The binder covers a mostly helical surface of a DUF4219 domain-containing protein from Araneus ventricosus, where leucine, valine and alanine side chains lie between a lysine-bearing stretch and a cluster of acidic residues.

Target sequence: MEFRAHVDKLLGASNWSKWKRQVELLLRHHDVRELISGDRVCPVLAEDATPEVTVLYEKSRKSFMKDDSLAQLALVGSMDDANVELTATCDSATSIWEKLLSVYEQSLTSRLAHGAVFPE

Starting minibinder, 68 residues: MSEEQRKRLAILIARAAGKPEEEVEEIAEHVAEYLRKIDIEQFIKLIERKVKQGIVDEEEFEEVLESL

The predicted pose of the binder on its target:
């Protein structure tokens, strides 16, 4: 039997907190949680990089792209159809995660954005 | 599901995840290994939606489905 952390599908605000907790455990099990936590970002090659640094960059970038694809699998596989549509234009695990945060954890930020905070 | 079938599905998943076409095959080799451990039903549904959006080619999707 394959190991699999159980994650109910994301339905929306009603189960967002529970789903978030479950999916973070699933991502940790696959060793890709750092992509959504912000601890690991897509490598960037400096313009003045040496050939040796460039080779290391290429290896790191390939590893990142593979892990990002796997993180996207875990995220999308745990969503209902509406949330798949909500995130369908995203092309990274981080952008999917940020989109979900903006929709489901935005209430305080939304109040500030619509109040006196934006007088312009 | 055979190794070839799994790799073909992994290619479609990599495209659905927005990966550049020139990198899709290499990424798919790694994705295919993880597909041994997960249910593929949800990814068939994802790929179908990406086909409707024009991101994944319909002919390739149907070939993979027929092979499964």
């Amino acid at each position: 039997m394959e190991f699999r952390a159980h994650v109910d599908k994301l339905l929306g605000a009603s189960n967002w907190s529970k789903w978030k907790r479950q999916v973070e455990l699933l991502l940790r099990h696959h060793d890709v949680r750092e992509l959504i936590s912000g601890d690991r970002v897509c490598p960037v090659l400096a313009e003045d990089a040496t050939p040796e640094v460039t080779v290391l960059y290429e290896k790191s970038r390939k590893s990142f792209m593979k892990d990002d694809s796997l993180a996207q699998l875990a995220l999308v596989g745990s969503m209902d159809d509406a949330n798949v549509e909500l995130t369908a234009t995203c092309d990274s695990a981080t952008s999917i995660w940020e989109k979900l945060l903006s929709v489901y954890e935005q209430s305080l930020t939304s109040r500030l954005a619509h109040g006196a905070v934006f007088p312009e | 599901m055979s190794e070839e079938q799994r790799k073909r599905l992994a290619i479609l998943i990599a495209r659905a995840a927005g990966k550049p076409e020139e990198e899709v095959e290499e990424i798919a080799e790694h994705v295919a290994e993880y597909l041994r451990k997960i249910d593929i039903e949800q990814f068939i549904k994802l790929i179908e939606r990406k086909v409707k959006q024009g991101i994944v080619d319909e002919e390739e999707f149907e070939e993979v489905l027929e092979s499964l």

All structures and binding outcomes here are computed, and none is measured. Each candidate makes substitutions in the incumbent, the best binder so far, and is compared with it.

## Candidate 1

The binder's loop residue Lys19 lies against target Met65 and Ser69 and forms a salt bridge with Asp68. Lys37, in helix 2, grazes target Glu2 and Phe3, while loop residue Asp57 has no lasting contact. What follows from Lys19 to Tyr, Lys37 to Asp and Asp57 to Thr?

Result: Predicted binding is far weaker, and no reliable complex emerges. Losing the salt bridge may contribute, but the substitutions cannot be separated.

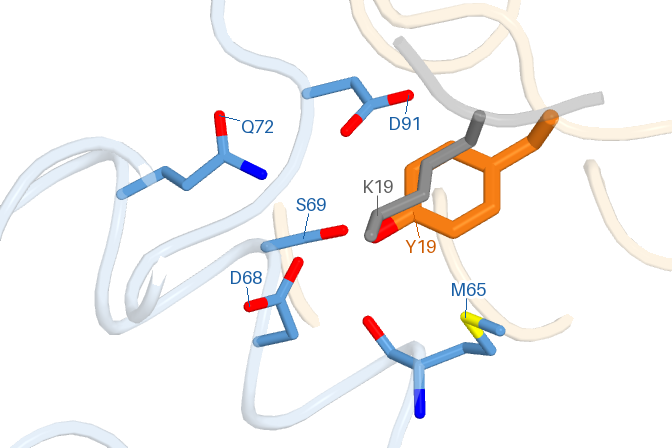
Lys19 to Tyr, with the old side chain gray, the new one orange, and target residues including Met65, Asp68 and Ser69 blue. Each close-up shows one of several predicted models, with close polar atoms joined by dashes; the text goes by what most predictions agree on, which may be fewer bonds.

## Candidate 2

Lys50, in binder helix 3, hydrogen-bonds to the backbone of target Ala88. How does Lys50 to Arg fare?

Result: The calculation strongly disfavors it and cannot place the binder with confidence. Charge is preserved, so lysine's shape or bonding geometry probably matters.

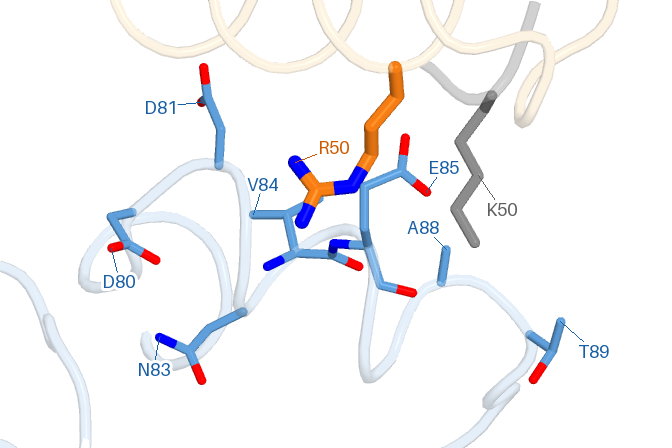
Lys50 to Arg near target Glu85, Ala88 and Thr89.

## Candidate 3

In binder helix 2, Glu26 pairs with target Lys62 and Leu35 brushes target Leu73. In helix 3, Gln42 rests on target Lys9. What do Glu26 to Arg, Leu35 to Gln and Gln42 to Ala do?

Result: The candidate is much less likely to bind, by the model, and its placement is uncertain. Arginine might repel target Lys62, or glutamine might unsettle the binder's core, but neither is tested alone.

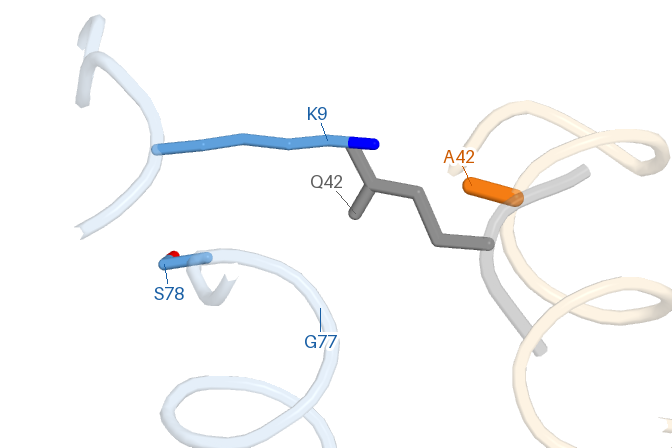
Gln42 to Ala beside target Lys9, Gly77 and Ser78.

## Candidate 4

Binder Lys37 only skims target Glu2 and Phe3. What is the effect of Lys37 to Tyr?

Result: It is favored by the calculation and becomes the incumbent. Tyr37 has no stable target contact, so its own contacts do not explain the gain. Elsewhere, binder Glu26 gains a salt bridge with target Lys66, and binder Ile38 meets target Leu73.

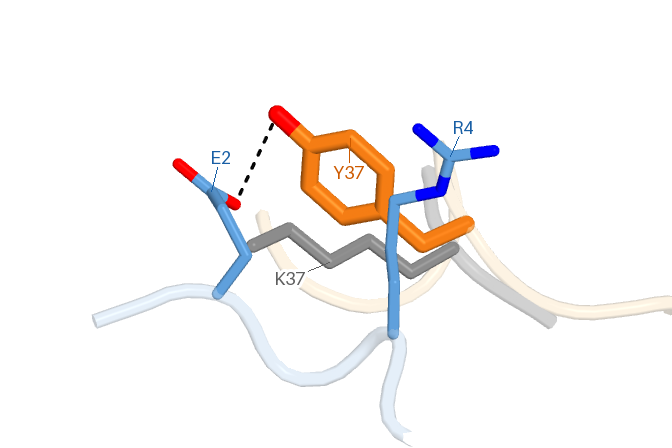
Lys37 to Tyr with target Glu2 and Arg4.

## Candidate 5

Lys45, in binder helix 3, forms a salt bridge with target Asp81. How does Lys45 to Glu compare?

Result: It underperforms badly in silico, giving no dependable binding arrangement. The likely cause is repulsion between the new carboxylate and target Asp81 and Glu85.

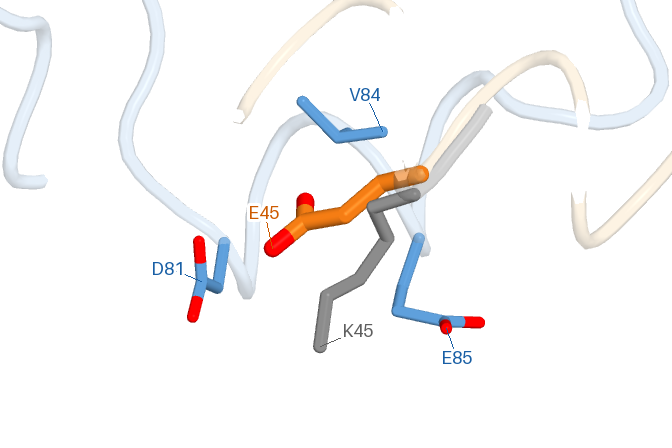
Lys45 to Glu near target Asp81, Val84 and Glu85.

## Candidate 6

Binder Lys50 now hydrogen-bonds to the target backbone at Ala88 and Cys90. What happens with Lys50 to Met?

Result: A much weaker binder is expected, and the complex is unresolved. Methionine is similarly long and unbranched but cannot donate these hydrogen bonds, which points to a role for lysine's amino group.

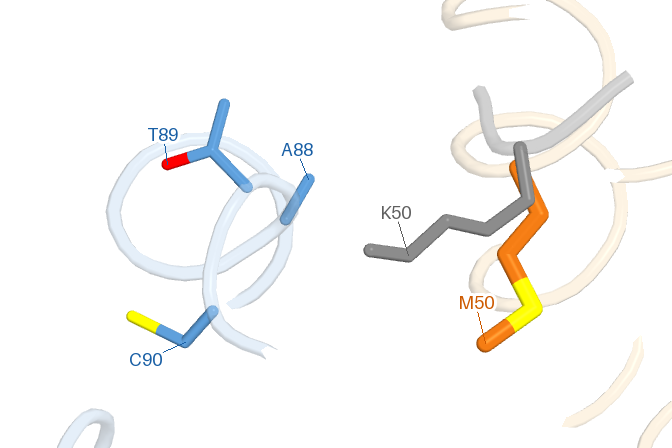
Lys50 to Met beside target Ala88, Thr89 and Cys90.

## Candidate 7

Binder Tyr37 has no regular partner, whereas Lys50 reaches the backbone of target Ala88 and Cys90. What comes of Tyr37 to Ala with Lys50 to Glu?

Result: The pair is heavily disfavored, with no trustworthy modelled complex. Glutamate is a poor partner for backbone carbonyls, though removing Tyr37 may also count.

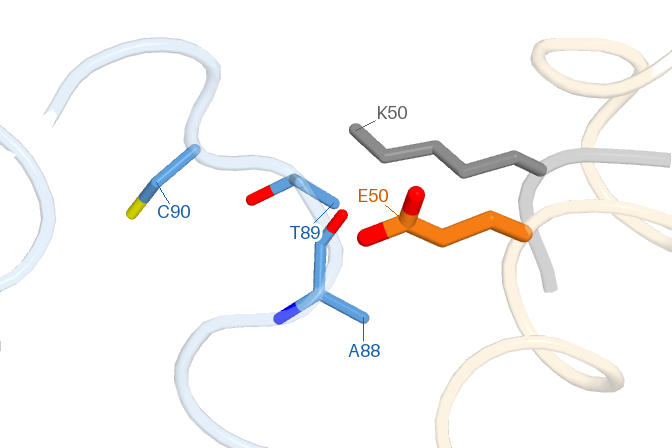
Lys50 to Glu with target Ala88, Thr89 and Cys90.

## Candidate 8

Binder Lys19 contacts target Met65, Asp68 and Ser69, and Phe43, in helix 3, covers target Leu73, Val76 and Gly77. How do Lys19 to Tyr and Phe43 to Ile fare?

Result: Predicted binding weakens sharply. The binder's position is too uncertain to read new contacts, and neither substitution can be blamed alone.

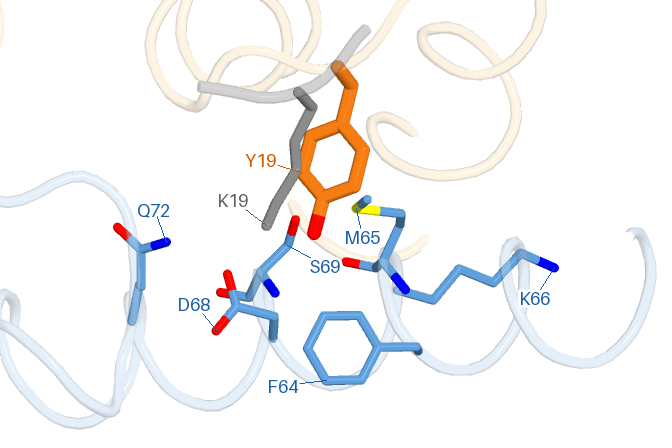
Lys19 to Tyr near target Met65, Asp68, Ser69 and Gln72.

## Candidate 9

Arg49, in binder helix 3, touches target Ala88 and forms a salt bridge with Glu85. What does Arg49 to Tyr do?

Result: Predicted binding is far stronger, making this the incumbent. Tyr49 lies against the same residues and hydrogen-bonds to target Glu85. Its rigid ring plausibly fits better while retaining a polar link. Binder Glu26 gains a salt bridge with target Lys62 and binder Gln42 meets target Lys9, while binder Lys45 loses its bridge to target Asp81.

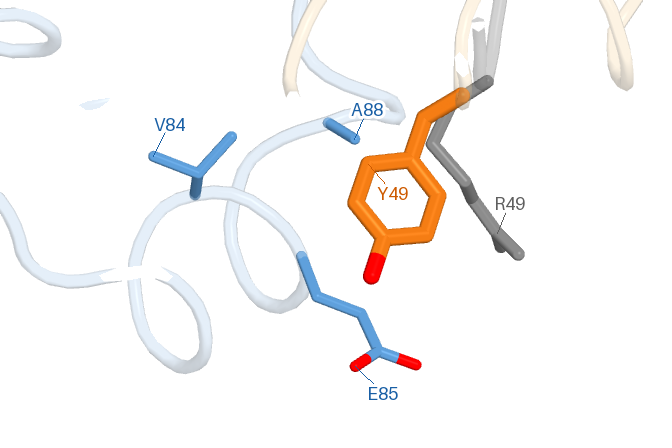
Arg49 to Tyr beside target Val84, Glu85 and Ala88.

## Candidate 10

Binder Lys19 still pairs with target Asp68, and Phe43 still covers target Leu73, Val76 and Gly77. What about Lys19 to Tyr with Phe43 to Gln?

Result: Predicted binding is about the same, so the incumbent stays. Tyr19 hydrogen-bonds to target Asp68 and the backbone of Met65 and Ser69. Gln43 touches target Leu73 and Val76 and bonds to the Leu73 backbone. These links may offset the lost salt bridge and the lost bond from binder Ala17 to target Gln72.

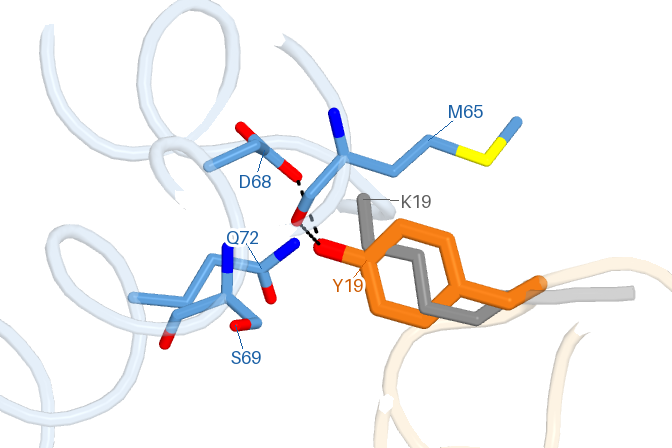
Lys19 to Tyr among target Met65, Asp68, Ser69 and Gln72.

## Candidate 11

Tyr34, in binder helix 2, sits against target Phe3, Leu70 and Leu73. How does Tyr34 to Leu compare?

Result: The calculation has no clear preference, and Tyr34 is kept. Leucine gives up target Phe3 but still reaches Leu70 and Leu73, suggesting that hydrophobic contact there suffices.

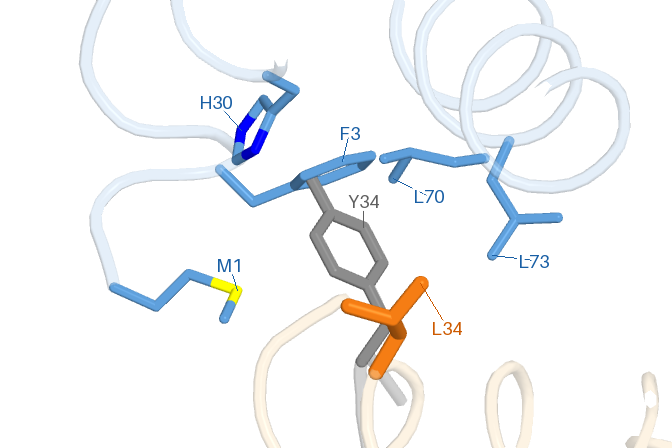
Tyr34 to Leu with target Phe3, Leu70 and Leu73.

## Candidate 12

Glu23, in binder helix 2, forms a salt bridge with target Arg61, while Glu41, in helix 3, has no persistent contact. What follows from Glu23 to Val and Glu41 to Ser?

Result: This candidate outperforms the incumbent in silico and replaces it. Val23 rests on target Lys62, binder Glu22 takes over the bridge to target Arg61, and Ser41 remains unengaged. Adding nonpolar contact while keeping a charge pair may help, but neither substitution is isolated.

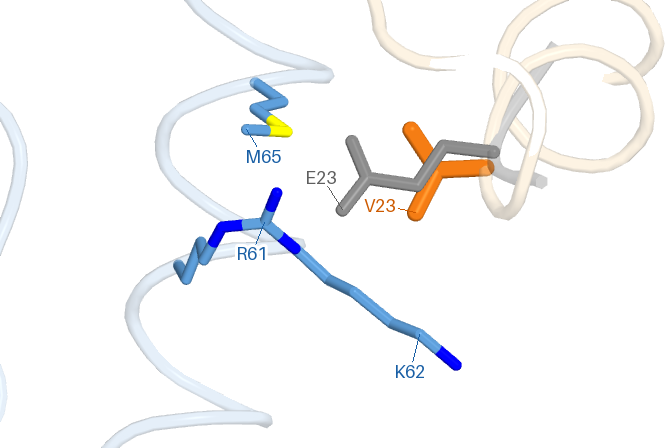
Glu23 to Val near target Arg61, Lys62 and Met65.

## Candidate 13

The ring of binder Phe43 lies over target Leu73, Val76 and Gly77. What happens with Phe43 to Ala?

Result: Computed binding hardly changes, and the incumbent stands. Ala43 merely grazes target Leu73, while binder Tyr34 trades target Phe3 for target His30 and Ala74. The ring appears dispensable here.

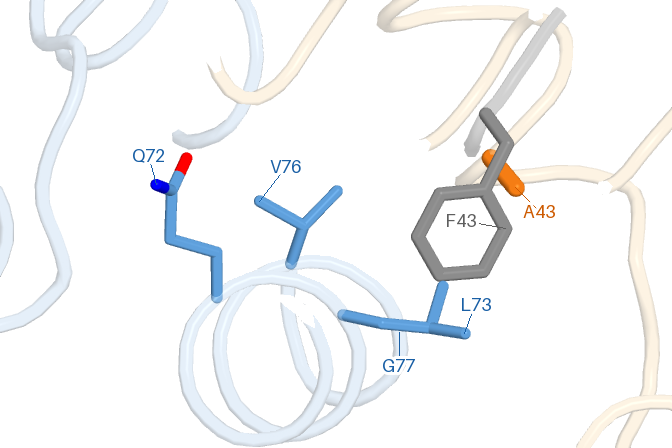
Phe43 to Ala beside target Leu73, Val76 and Gly77.

## Candidate 14

Binder Lys19 touches target Met65 and pairs with Asp68. What does Lys19 to Tyr do alone?

Result: It is expected to be a weaker binder and is dropped. Tyr19 hydrogen-bonds to target Asp68, Gln72 and the Ser69 backbone, but binder Ala17 loses its bond to target Gln72, and binder Leu46 leaves target Val76 and Val84. In this background, the new bonds apparently fail to repay those losses and the missing salt bridge.

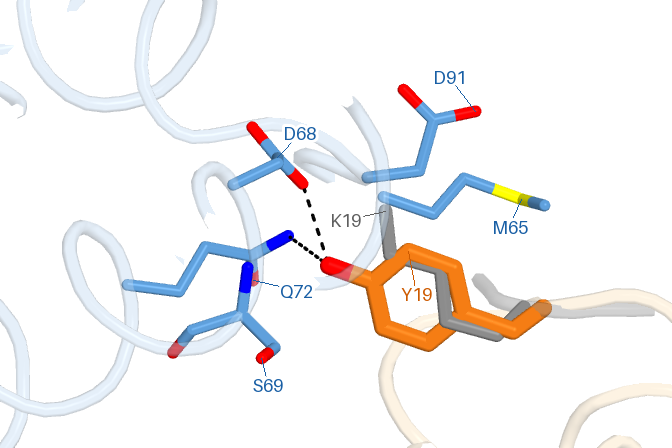
Lys19 to Tyr with target Asp68, Ser69 and Gln72.

## Candidate 15

Ala14, in binder helix 1, lacks a steady partner. In helix 3, Phe43 covers target Leu73, Val76 and Gly77, and Leu46 touches target Val76, Val84 and Ala88. How do Ala14 to Val, Phe43 to Ala and Leu46 to Trp fare?

Result: The combination is more likely to bind, by the model, and becomes the incumbent. Trp46 spans target Gln72, Val76 and Val84, while Val14 brushes target Ser69 and Ala43 brushes target Leu73. Since Ala43 alone is neutral, the broad indole is a plausible source of the gain, although Val14 or a joint effect cannot be excluded.

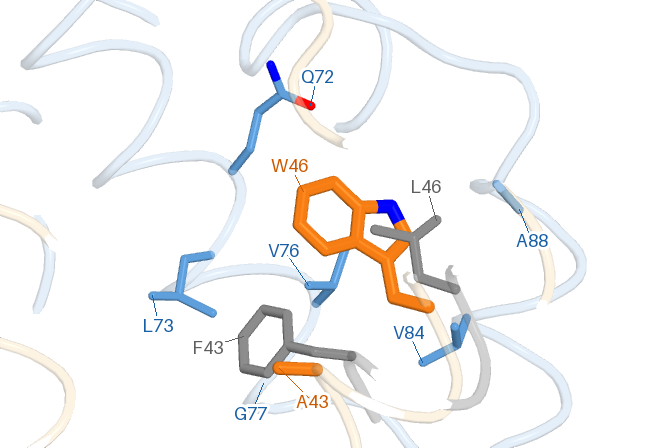
Leu46 to Trp and Phe43 to Ala near target Gln72, Leu73, Val76 and Val84.

## Candidate 16

Gln53, in binder helix 3, hydrogen-bonds to the backbone of target Ala88. What is the effect of Gln53 to Arg?

Result: The designs perform about equally in silico, so Gln53 stays. Arginine leans on target Thr89 instead, apparently an even exchange.

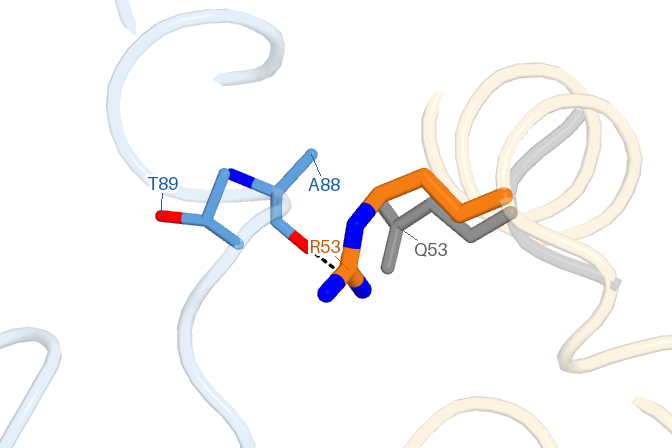
Gln53 to Arg beside target Ala88 and Thr89.

## Candidate 17

Val31, in binder helix 2, lightly touches target Leu70 and Leu73, and Trp46 covers target Gln72, Val76 and Val84. What comes of Val31 to Tyr with Trp46 to Tyr?

Result: The calculation strongly disfavors the pair. Tyr31 meets target Lys66 and Leu70, while Tyr46 bonds to target Gln72 and keeps Val76 but loses Val84. Crowding at binder position 31 or reduced nonpolar coverage at 46 could be responsible.

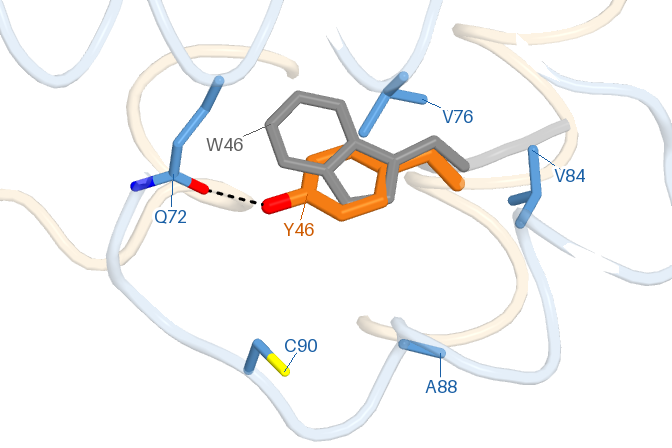
Trp46 to Tyr with target Gln72, Val76 and Val84.

## Candidate 18

Binder Glu26 lies against target Lys62 and forms a salt bridge with it. How does Glu26 to Tyr compare?

Result: Predicted binding is essentially unchanged, and Glu26 is retained. Tyrosine also rests on target Lys62, so ring contact may stand in for the charge pair.

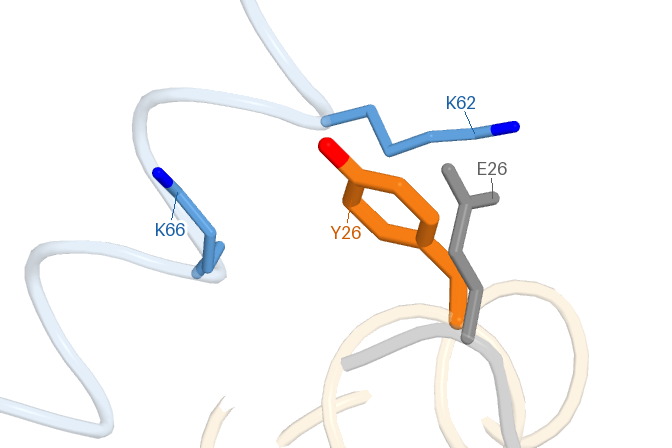
Glu26 to Tyr near target Lys62 and Lys66.

## What the predictions favor

Candidate 15 is the best overall, with far stronger predicted binding than the start. It carries Ala14 to Val, Glu23 to Val, Lys37 to Tyr, Glu41 to Ser, Phe43 to Ala, Leu46 to Trp and Arg49 to Tyr.

Final sequence: MSEEQRKRLAILIVRAAGKPEEVVEEIAEHVAEYLRYIDISQAIKWIEYKVKQGIVDEEEFEEVLESL

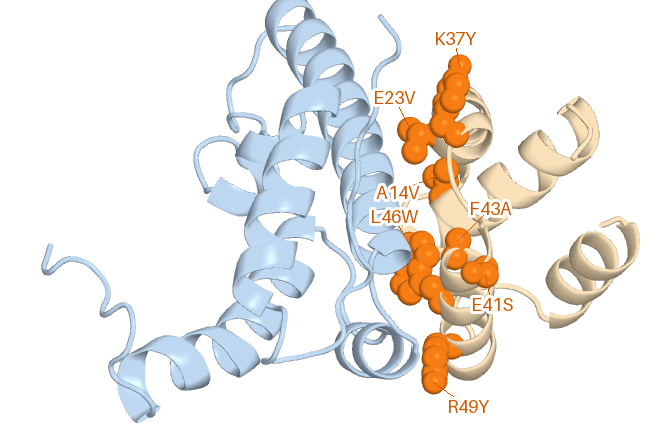
The final complex, with the target pale blue, the binder pale orange and the substituted side chains as orange spheres.

On binder helix 3, the predictions favor lysine at 50 for the backbone of target Ala88 and Cys90, and tyrosine at 49 against target Glu85. In the binder's loop, they prefer lysine to tyrosine at 19, beside target Asp68. Tryptophan at 46 over target Val76 and Val84, and valine at 23 near target Lys62 and Met65, are supported only in combination with other substitutions. Tyrosine at 37 is favored for unclear reasons.

The model tolerates leucine at binder position 34, alanine at 43, tyrosine at 26 and arginine at 53. It argues against replacing Lys50, even with arginine, against glutamate at 45 beside the target's acidic patch, and against introducing tyrosines at 31 and 46 together.